A phenylalanine near the end of a helix, with a methionine one turn away and positively charged side chains nearby, marked this site on the pentacotripeptide-repeat region of a PRORP domain-containing protein from fabids.

Target sequence: MKVDGPEPDIFTYNIMILSFGRAGKVHEAVTIFEHLENSDCKPDIISYNSVINCLGKNGDVDEAHMRFKEMQEKGFSPDVVTYSTLIECFGKTDRVEMACRLFDNMLSQGCYPNIVTYNILLDCLERCGRMRNLSSKVDTGLDYIRSA

Starting design, a 65-residue minibinder: MSEIAKEFIEELRKNPDLSIEELIQLMAKFAHELGAKPEDGISEEEIEEYAEELLLEFVEIKEKQ

Folding the sequences together gives this model.
């Protein structure tokens, strides 16, 4: 049945994804994103960043990574926030090697880490026990960020 | 709160069985009505705040089921 009224636009979809994500309603945010994919609109960079952030915060690491790869395949460049979210997501689920690979990819794509990114990566290394072997590197990295 | 936002919150309360698909259509109508009547300088940030309030009401209604 056709609904009387305006067709949903990208603004409507993105507000809904962001709002459900902020409310911790991940399933609903993903449902809105799926509806957007099947609509006359197409997901844009805001749509992808919002759903990836939502999935990552919820620990749905494989789906977040799938949407990240899909985003790149469609020609969108992930930003610092998107990379940092995924790095944290992989680190918290004991996939530290993937977190490190994402950090390397971030640098190779010319997306420069900020202090939040470095803090996330260092925390991930500490949780897996690798920090014991890298404590001087942690101190050096922190001093470098502060002096910049 | 906008009078438009109040009307949409009441619509949600009258329709506790609203589907996600129906909510998408309702939100499209809401955004269009706010955009078509930019009364008293309603910014995009304010539209987002009202939209979030509407979506939280939807969530609360569904959690009662």
């Amino acid at each position: 049945m056709k609904v009387d009224g305006p067709e949903p636009d990208i603004f409507t979809y993105n507000i809904m994804i962001l709002s459900f994500g902020r409310a911790g309603k991940v399933h609903e945010a993903v449902t809105i994103f799926e509806h957007l994919e099947n609509s006359d609109c197409k997901p844009d960079i805001i749509s992808y960043n919002s759903v990836i952030n939502c999935l990552g915060k919820n620990g749905d690491v494989d789906e977040a990574h799938m949407r990240f790869k899909e985003m790149q395949e469609k020609g969108f460049s992930p930003d610092v926030v998107t990379y940092s979210t995924l790095i944290e997501c992989f680190g918290k689920t004991d996939r530290v090697e993937m977190a490190c690979r994402l950090f390397d990819n971030m640098l190779s794509q010319g997306c420069y880490p900020n202090i939040v990114t470095y803090n996330i990566l260092l925390d991930c290394l500490e949780r897996c026990g690798r920090m014991r072997n890298l404590s001087s590197k942690v101190d050096t990295g922190l001093d470098y960020i502060r002096s910049a | 709160m906008s009078e438009i936002a109040k009307e949409f919150i009441e619509e949600l309360r009258k329709n506790p069985d609203l589907s996600i698909e129906e909510l998408i259509q309702l939100m499209a109508k809401f955004a269009h009505e706010l955009g078509a009547k930019p009364e008293d300088g309603i910014s995009e940030e304010e539209i987002e705040e009202y939209a979030e309030e509407l979506l939280l009401e939807f969530v609360e209604i569904k959690e009662k089921q």

That phenylalanine was the target's F20. The binder's second helix lay against target P8, M16, I32 and H35, while its third ran past target F11, I15, R22 and K25, and both reached F20. All structures and binding effects described here came from a prediction model, with no laboratory measurement. Every edit refers to the binder, and each mutant was built on, and compared with, the best design so far.

## Mutant 1: E21Q/K29R/E52K/E63A

E52 and E63 formed salt bridges with target R22 and K25, while E21 lay against target H35 and K29 grazed P6. The mutant was less likely to bind, by the model. Both bridges vanished, and K52 put a positive charge beside R22. The lost charge pairing probably outweighed R29's closer fit against P6.

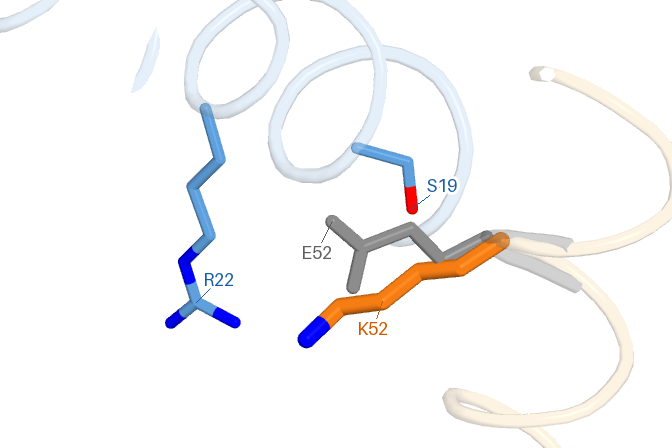
E52K near target S19 and R22, with the old side chain gray, the new one orange and target residues blue. The close-ups each come from a single predicted structure, whose polar contacts are dashed; the text follows the consensus of the predictions, so the two can differ.

## Mutant 2: I24Q

I24 nestled among target P8, Y13, M16, I32 and H35. The mutant came out far behind in the prediction. Glutamine hydrogen-bonded to H35 but lost P8. One hydrogen bond was probably poor compensation for placing a polar amide in a largely hydrophobic pocket.

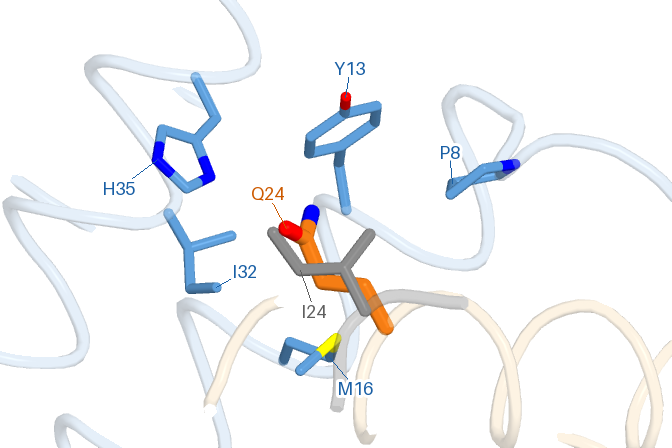
I24Q among target P8, Y13, M16, I32 and H35.

## Mutant 3: I20L/E21D/I47V/F58L

These binder residues touched target T31, H35, F11 and F20, respectively. The calculation strongly disfavored the combination. Although L20 reached more of the target and D21 hydrogen-bonded to H35, L58 fell away from F20, and binder I24 lost target I32. Those hydrophobic losses may have dominated.

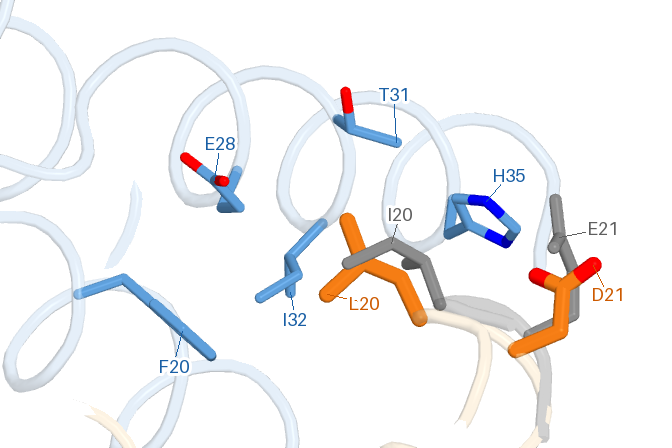
I20L and E21D near target F20, E28, T31, I32 and H35.

## Mutant 4: V59W

V59 rested against target F20 and K25. The edit was predicted to impair binding. Tryptophan kept both contacts and added target E28, but binder I20 slipped off target T31 and binder E52 off S19. The large ring seemingly shifted its surroundings.

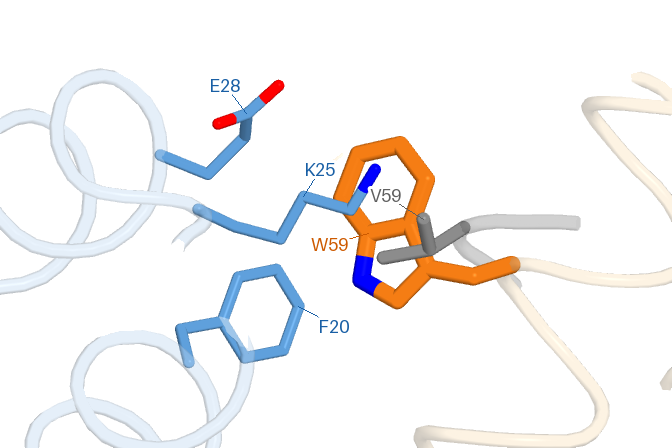
V59W beside target F20, K25 and E28.

## Mutant 5: L55I

L55 covered target M16 and F20. This edit was predicted to be beneficial, and the mutant became the best design so far. Isoleucine also reached target S19, while binder I20 gained target F20 and E28, and binder E48 gained F11. Branching closer to the backbone may have seated the helices more snugly without sacrificing hydrophobicity.

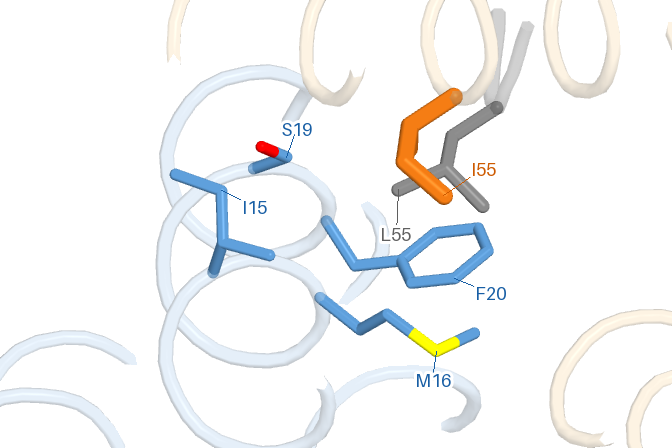
L55I beside target I15, M16, S19 and F20.

## Mutant 6: H32F/E44K/E52N/F58T

Binder H32 touched target P6, E44 touched F11, E52 paired with R22, and F58 leaned on F20. By the model, the mutant was much less likely to bind. F32 kept P6, but K44 only brushed F11 and T58 lost F20. N52 traded the salt bridge for a hydrogen bond to target S19. Losing a charge pair and an aromatic contact together was the likely cost.

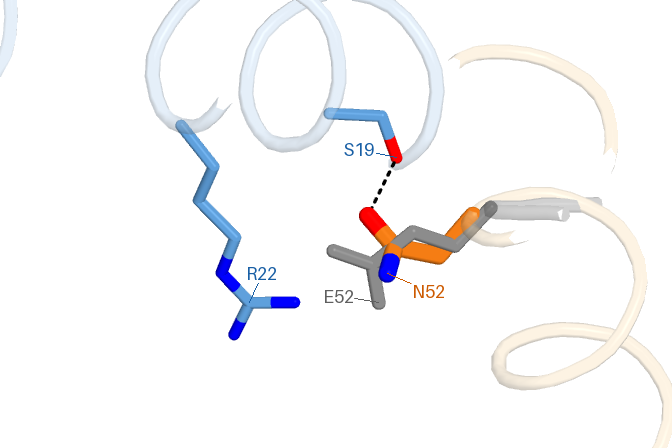
E52N near target S19 and R22.

## Mutant 7: I20L

Binder I20 now contacted target F20, E28 and T31. The swap was predicted to be neutral and was not kept. Leucine retained those partners and added target I32, so either aliphatic shape seemed to serve. This suggested that the other edits had hurt mutant 3, although its background differed.

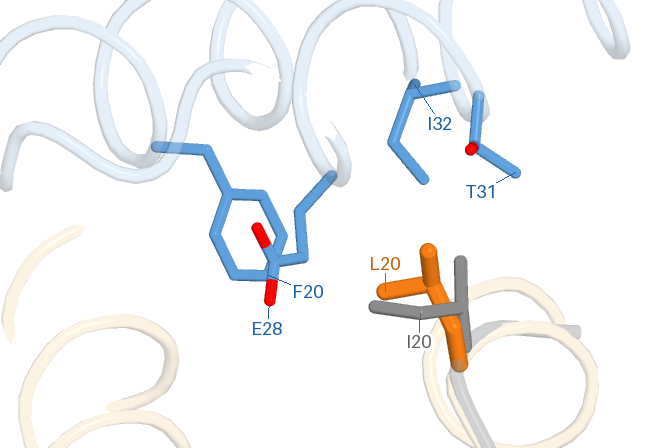
I20L among target F20, E28, T31 and I32.

## Mutant 8: K29D/L56F/F58W/E63D

K29 and L56 only skimmed the target, near P6 and A23 respectively; F58 lay on target F20, and E63 paired with K25. The mutant came out ahead in the prediction, and all four edits were carried forward. F56 settled against target R22 and A23, W58 stayed on F20, and D63 preserved the salt bridge. D29 remained peripheral, while binder Q25 gained a hydrogen bond to the backbone of target P6. Broader aromatic coverage may have helped, but no edit was tested alone.

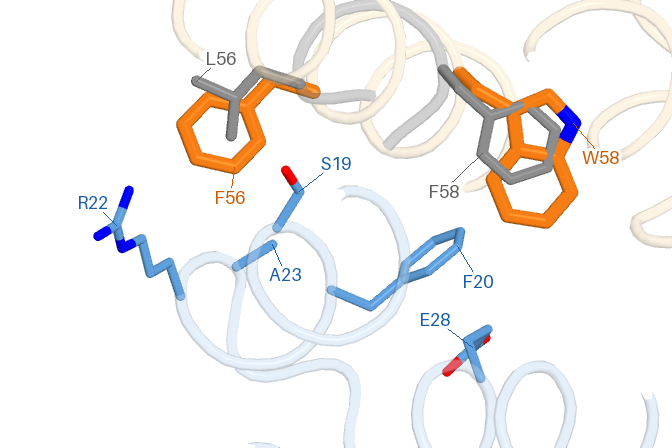
L56F and F58W near target S19, F20, R22, A23 and E28.

## Mutant 9: L18V/L23F/E52N/V59K

Binder L18 grazed target M1, L23 touched M16 and F20, E52 paired with R22, and V59 met F20 and K25. These edits were predicted to impair binding severely. V18 lost M1, F23 lost M16, and N52 again hydrogen-bonded to S19 in place of the bridge. K59 left F20 and lay against the like-charged K25. Packing and electrostatics probably both suffered.

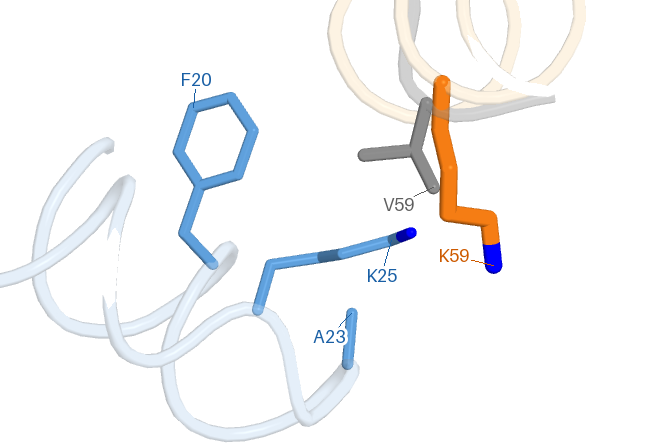
V59K near target F20, A23 and K25.

## Mutant 10: E21D/E22L/Q25M/E48D

E21 and Q25 hydrogen-bonded to target H35 and the P6 backbone; binder E22 touched target M1, and E48 touched F11 and I15. The mutant was disfavored by the calculation. D48 kept its partners and D21 its hydrogen bond, but D21 no longer nestled against H35, and L22 lost M1. M25 moved to target V3, unable to replace the amide's hydrogen bond, which may account for part of the decline.

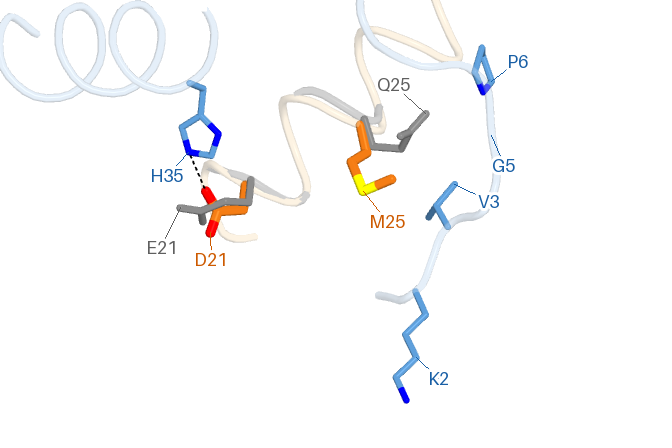
Q25M and E21D near target K2, V3, G5, P6 and H35.

## Mutant 11: Q25V/D29W/E48Y/I55R

Binder Q25 and D29 faced the target loop around G5 and P6, E48 met F11 and I15, and I55 covered M16, S19 and F20. The prediction put this mutant far behind. No reliable pose emerged, so its contacts could not be read. A charged arginine on the hydrophobic patch was one plausible cause.

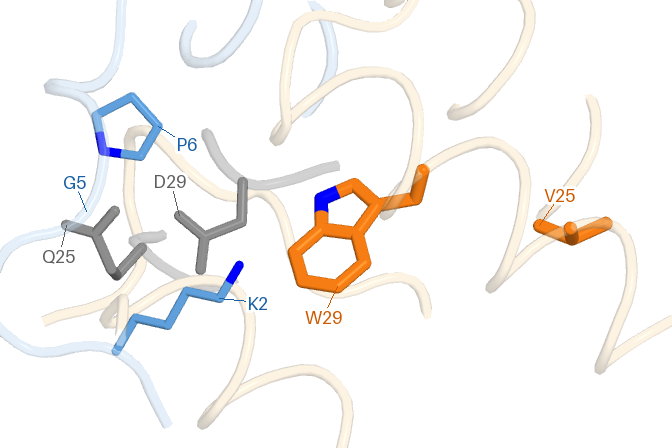
Q25V and D29W, laid onto the earlier design's pose, near target K2, G5 and P6.

## Mutant 12: A28K/D29A/E52M/I55F

Binder A28 sat against target P8, D29 skimmed the nearby loop, E52 paired with R22, and I55 lay over M16, S19 and F20. The set was predicted to be highly deleterious. Again the model could not place the binder with confidence. Crowding at binder positions 28 and 55, or the missing negative charge at 52, could have been responsible.

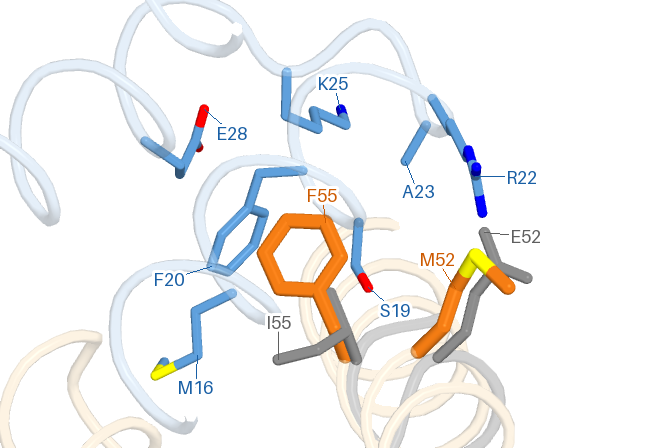
I55F and E52M, laid onto the earlier design's pose, near target M16, S19, F20, R22, A23, K25 and E28.

## Mutant 13: I24Y

I24 still filled the pocket between target P8, Y13, M16, I32 and H35. With tyrosine there, the design was far less likely to bind, by the model. Y24 hydrogen-bonded to H35 but lost P8 and Y13, and binder E21 lost its hold on H35. As with glutamine, a longer side chain with a polar tip apparently fitted worse than compact isoleucine.

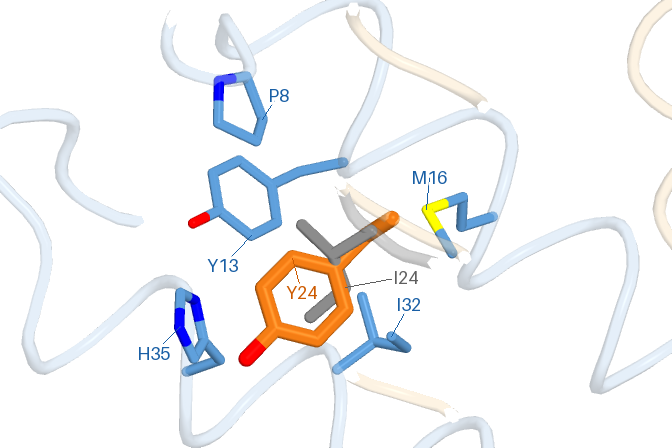
I24Y among target P8, Y13, M16, I32 and H35.

## Mutant 14: S2N/D29R/D40N/F56L

Binder S2 and D40 had no lasting target contacts, D29 brushed the loop around target P6, and F56 lay on R22 and A23. The mutant came out about level in the prediction and was set aside. R29 rested on P6, L56 only grazed A23, and binder Q25 lost its hydrogen bond. Neither F56 nor that bond seemed essential, though gains and losses may have cancelled.

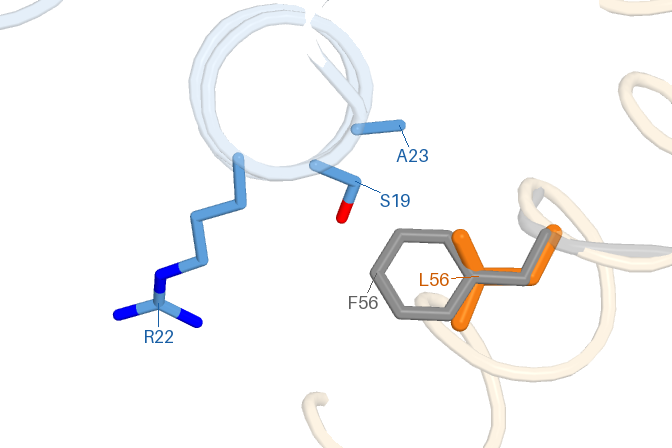
F56L near target S19, R22 and A23.

## Mutant 15: E21D/E33I/E48D/E52K

E21 held target H35, E33 brushed K2, E48 touched F11 and I15, and E52 paired with R22. Together the edits were predicted to be deleterious. The shorter D21 kept only its hydrogen bond, D48 kept only I15, and I33 lost contact. K52 again faced R22, making repulsion a likely contributor, as in mutant 1.

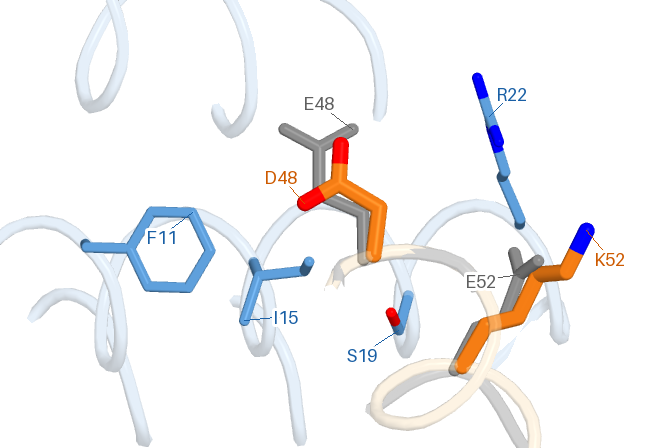
E52K and E48D near target F11, I15, S19 and R22.

## Mutant 16: L18F/I20T/E22N/D63N

Binder L18 and E22 lay near target M1, I20 spanned target F20, E28, T31 and I32, and D63 paired with K25. The calculation heavily disfavored this mutant. T20 retained only T31, both M1 contacts disappeared, and N63 reduced the salt bridge to a hydrogen bond. Threonine was probably too small and polar for its patch, though the edits were not separated.

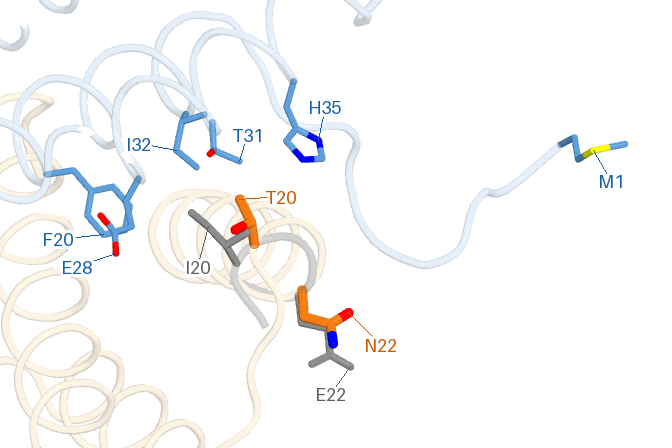
I20T and E22N near target M1, F20, E28, T31, I32 and H35.

## What the predictions favored

The best design overall was mutant 8, carrying K29D/L55I/L56F/F58W/E63D. It had a confidently modelled interface and was much more likely to bind than the starting design, by the model.

Final sequence: MSEIAKEFIEELRKNPDLSIEELIQLMADFAHELGAKPEDGISEEEIEEYAEELIFEWVEIKDKQ

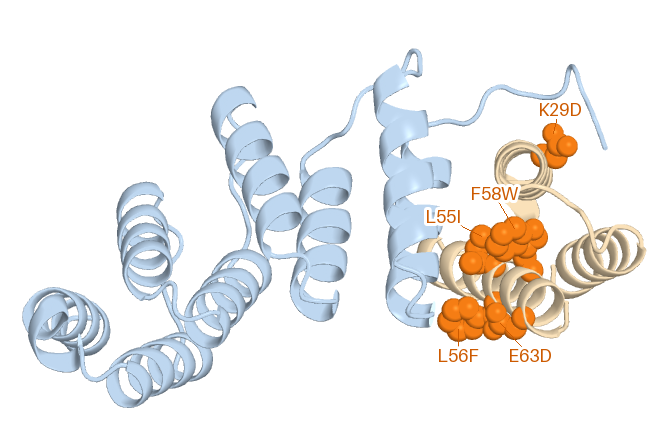
The final complex, with the target pale blue, the binder pale orange and side chains that differ from the start as orange spheres.

The predictions favored close-fitting hydrophobic side chains around target M16 and F20. Single edits gave the clearest evidence: isoleucine at binder position 24, isoleucine over leucine at 55, either of the two at 20, and valine over tryptophan at 59.

Grouped edits more tentatively supported an aromatic ring at binder position 58 against target F20, and acidic residues at 52 and 63 opposite target R22 and K25. Glutamate seemed preferable to aspartate at binder positions 21 and 48, where its length reached more of the target, while 29 and 56 appeared more tolerant.

The things to avoid, by the model, were polar or oversized side chains in the hydrophobic core, positive charge facing target R22 or K25, and hydrogen bonds gained at the expense of close packing or a salt bridge.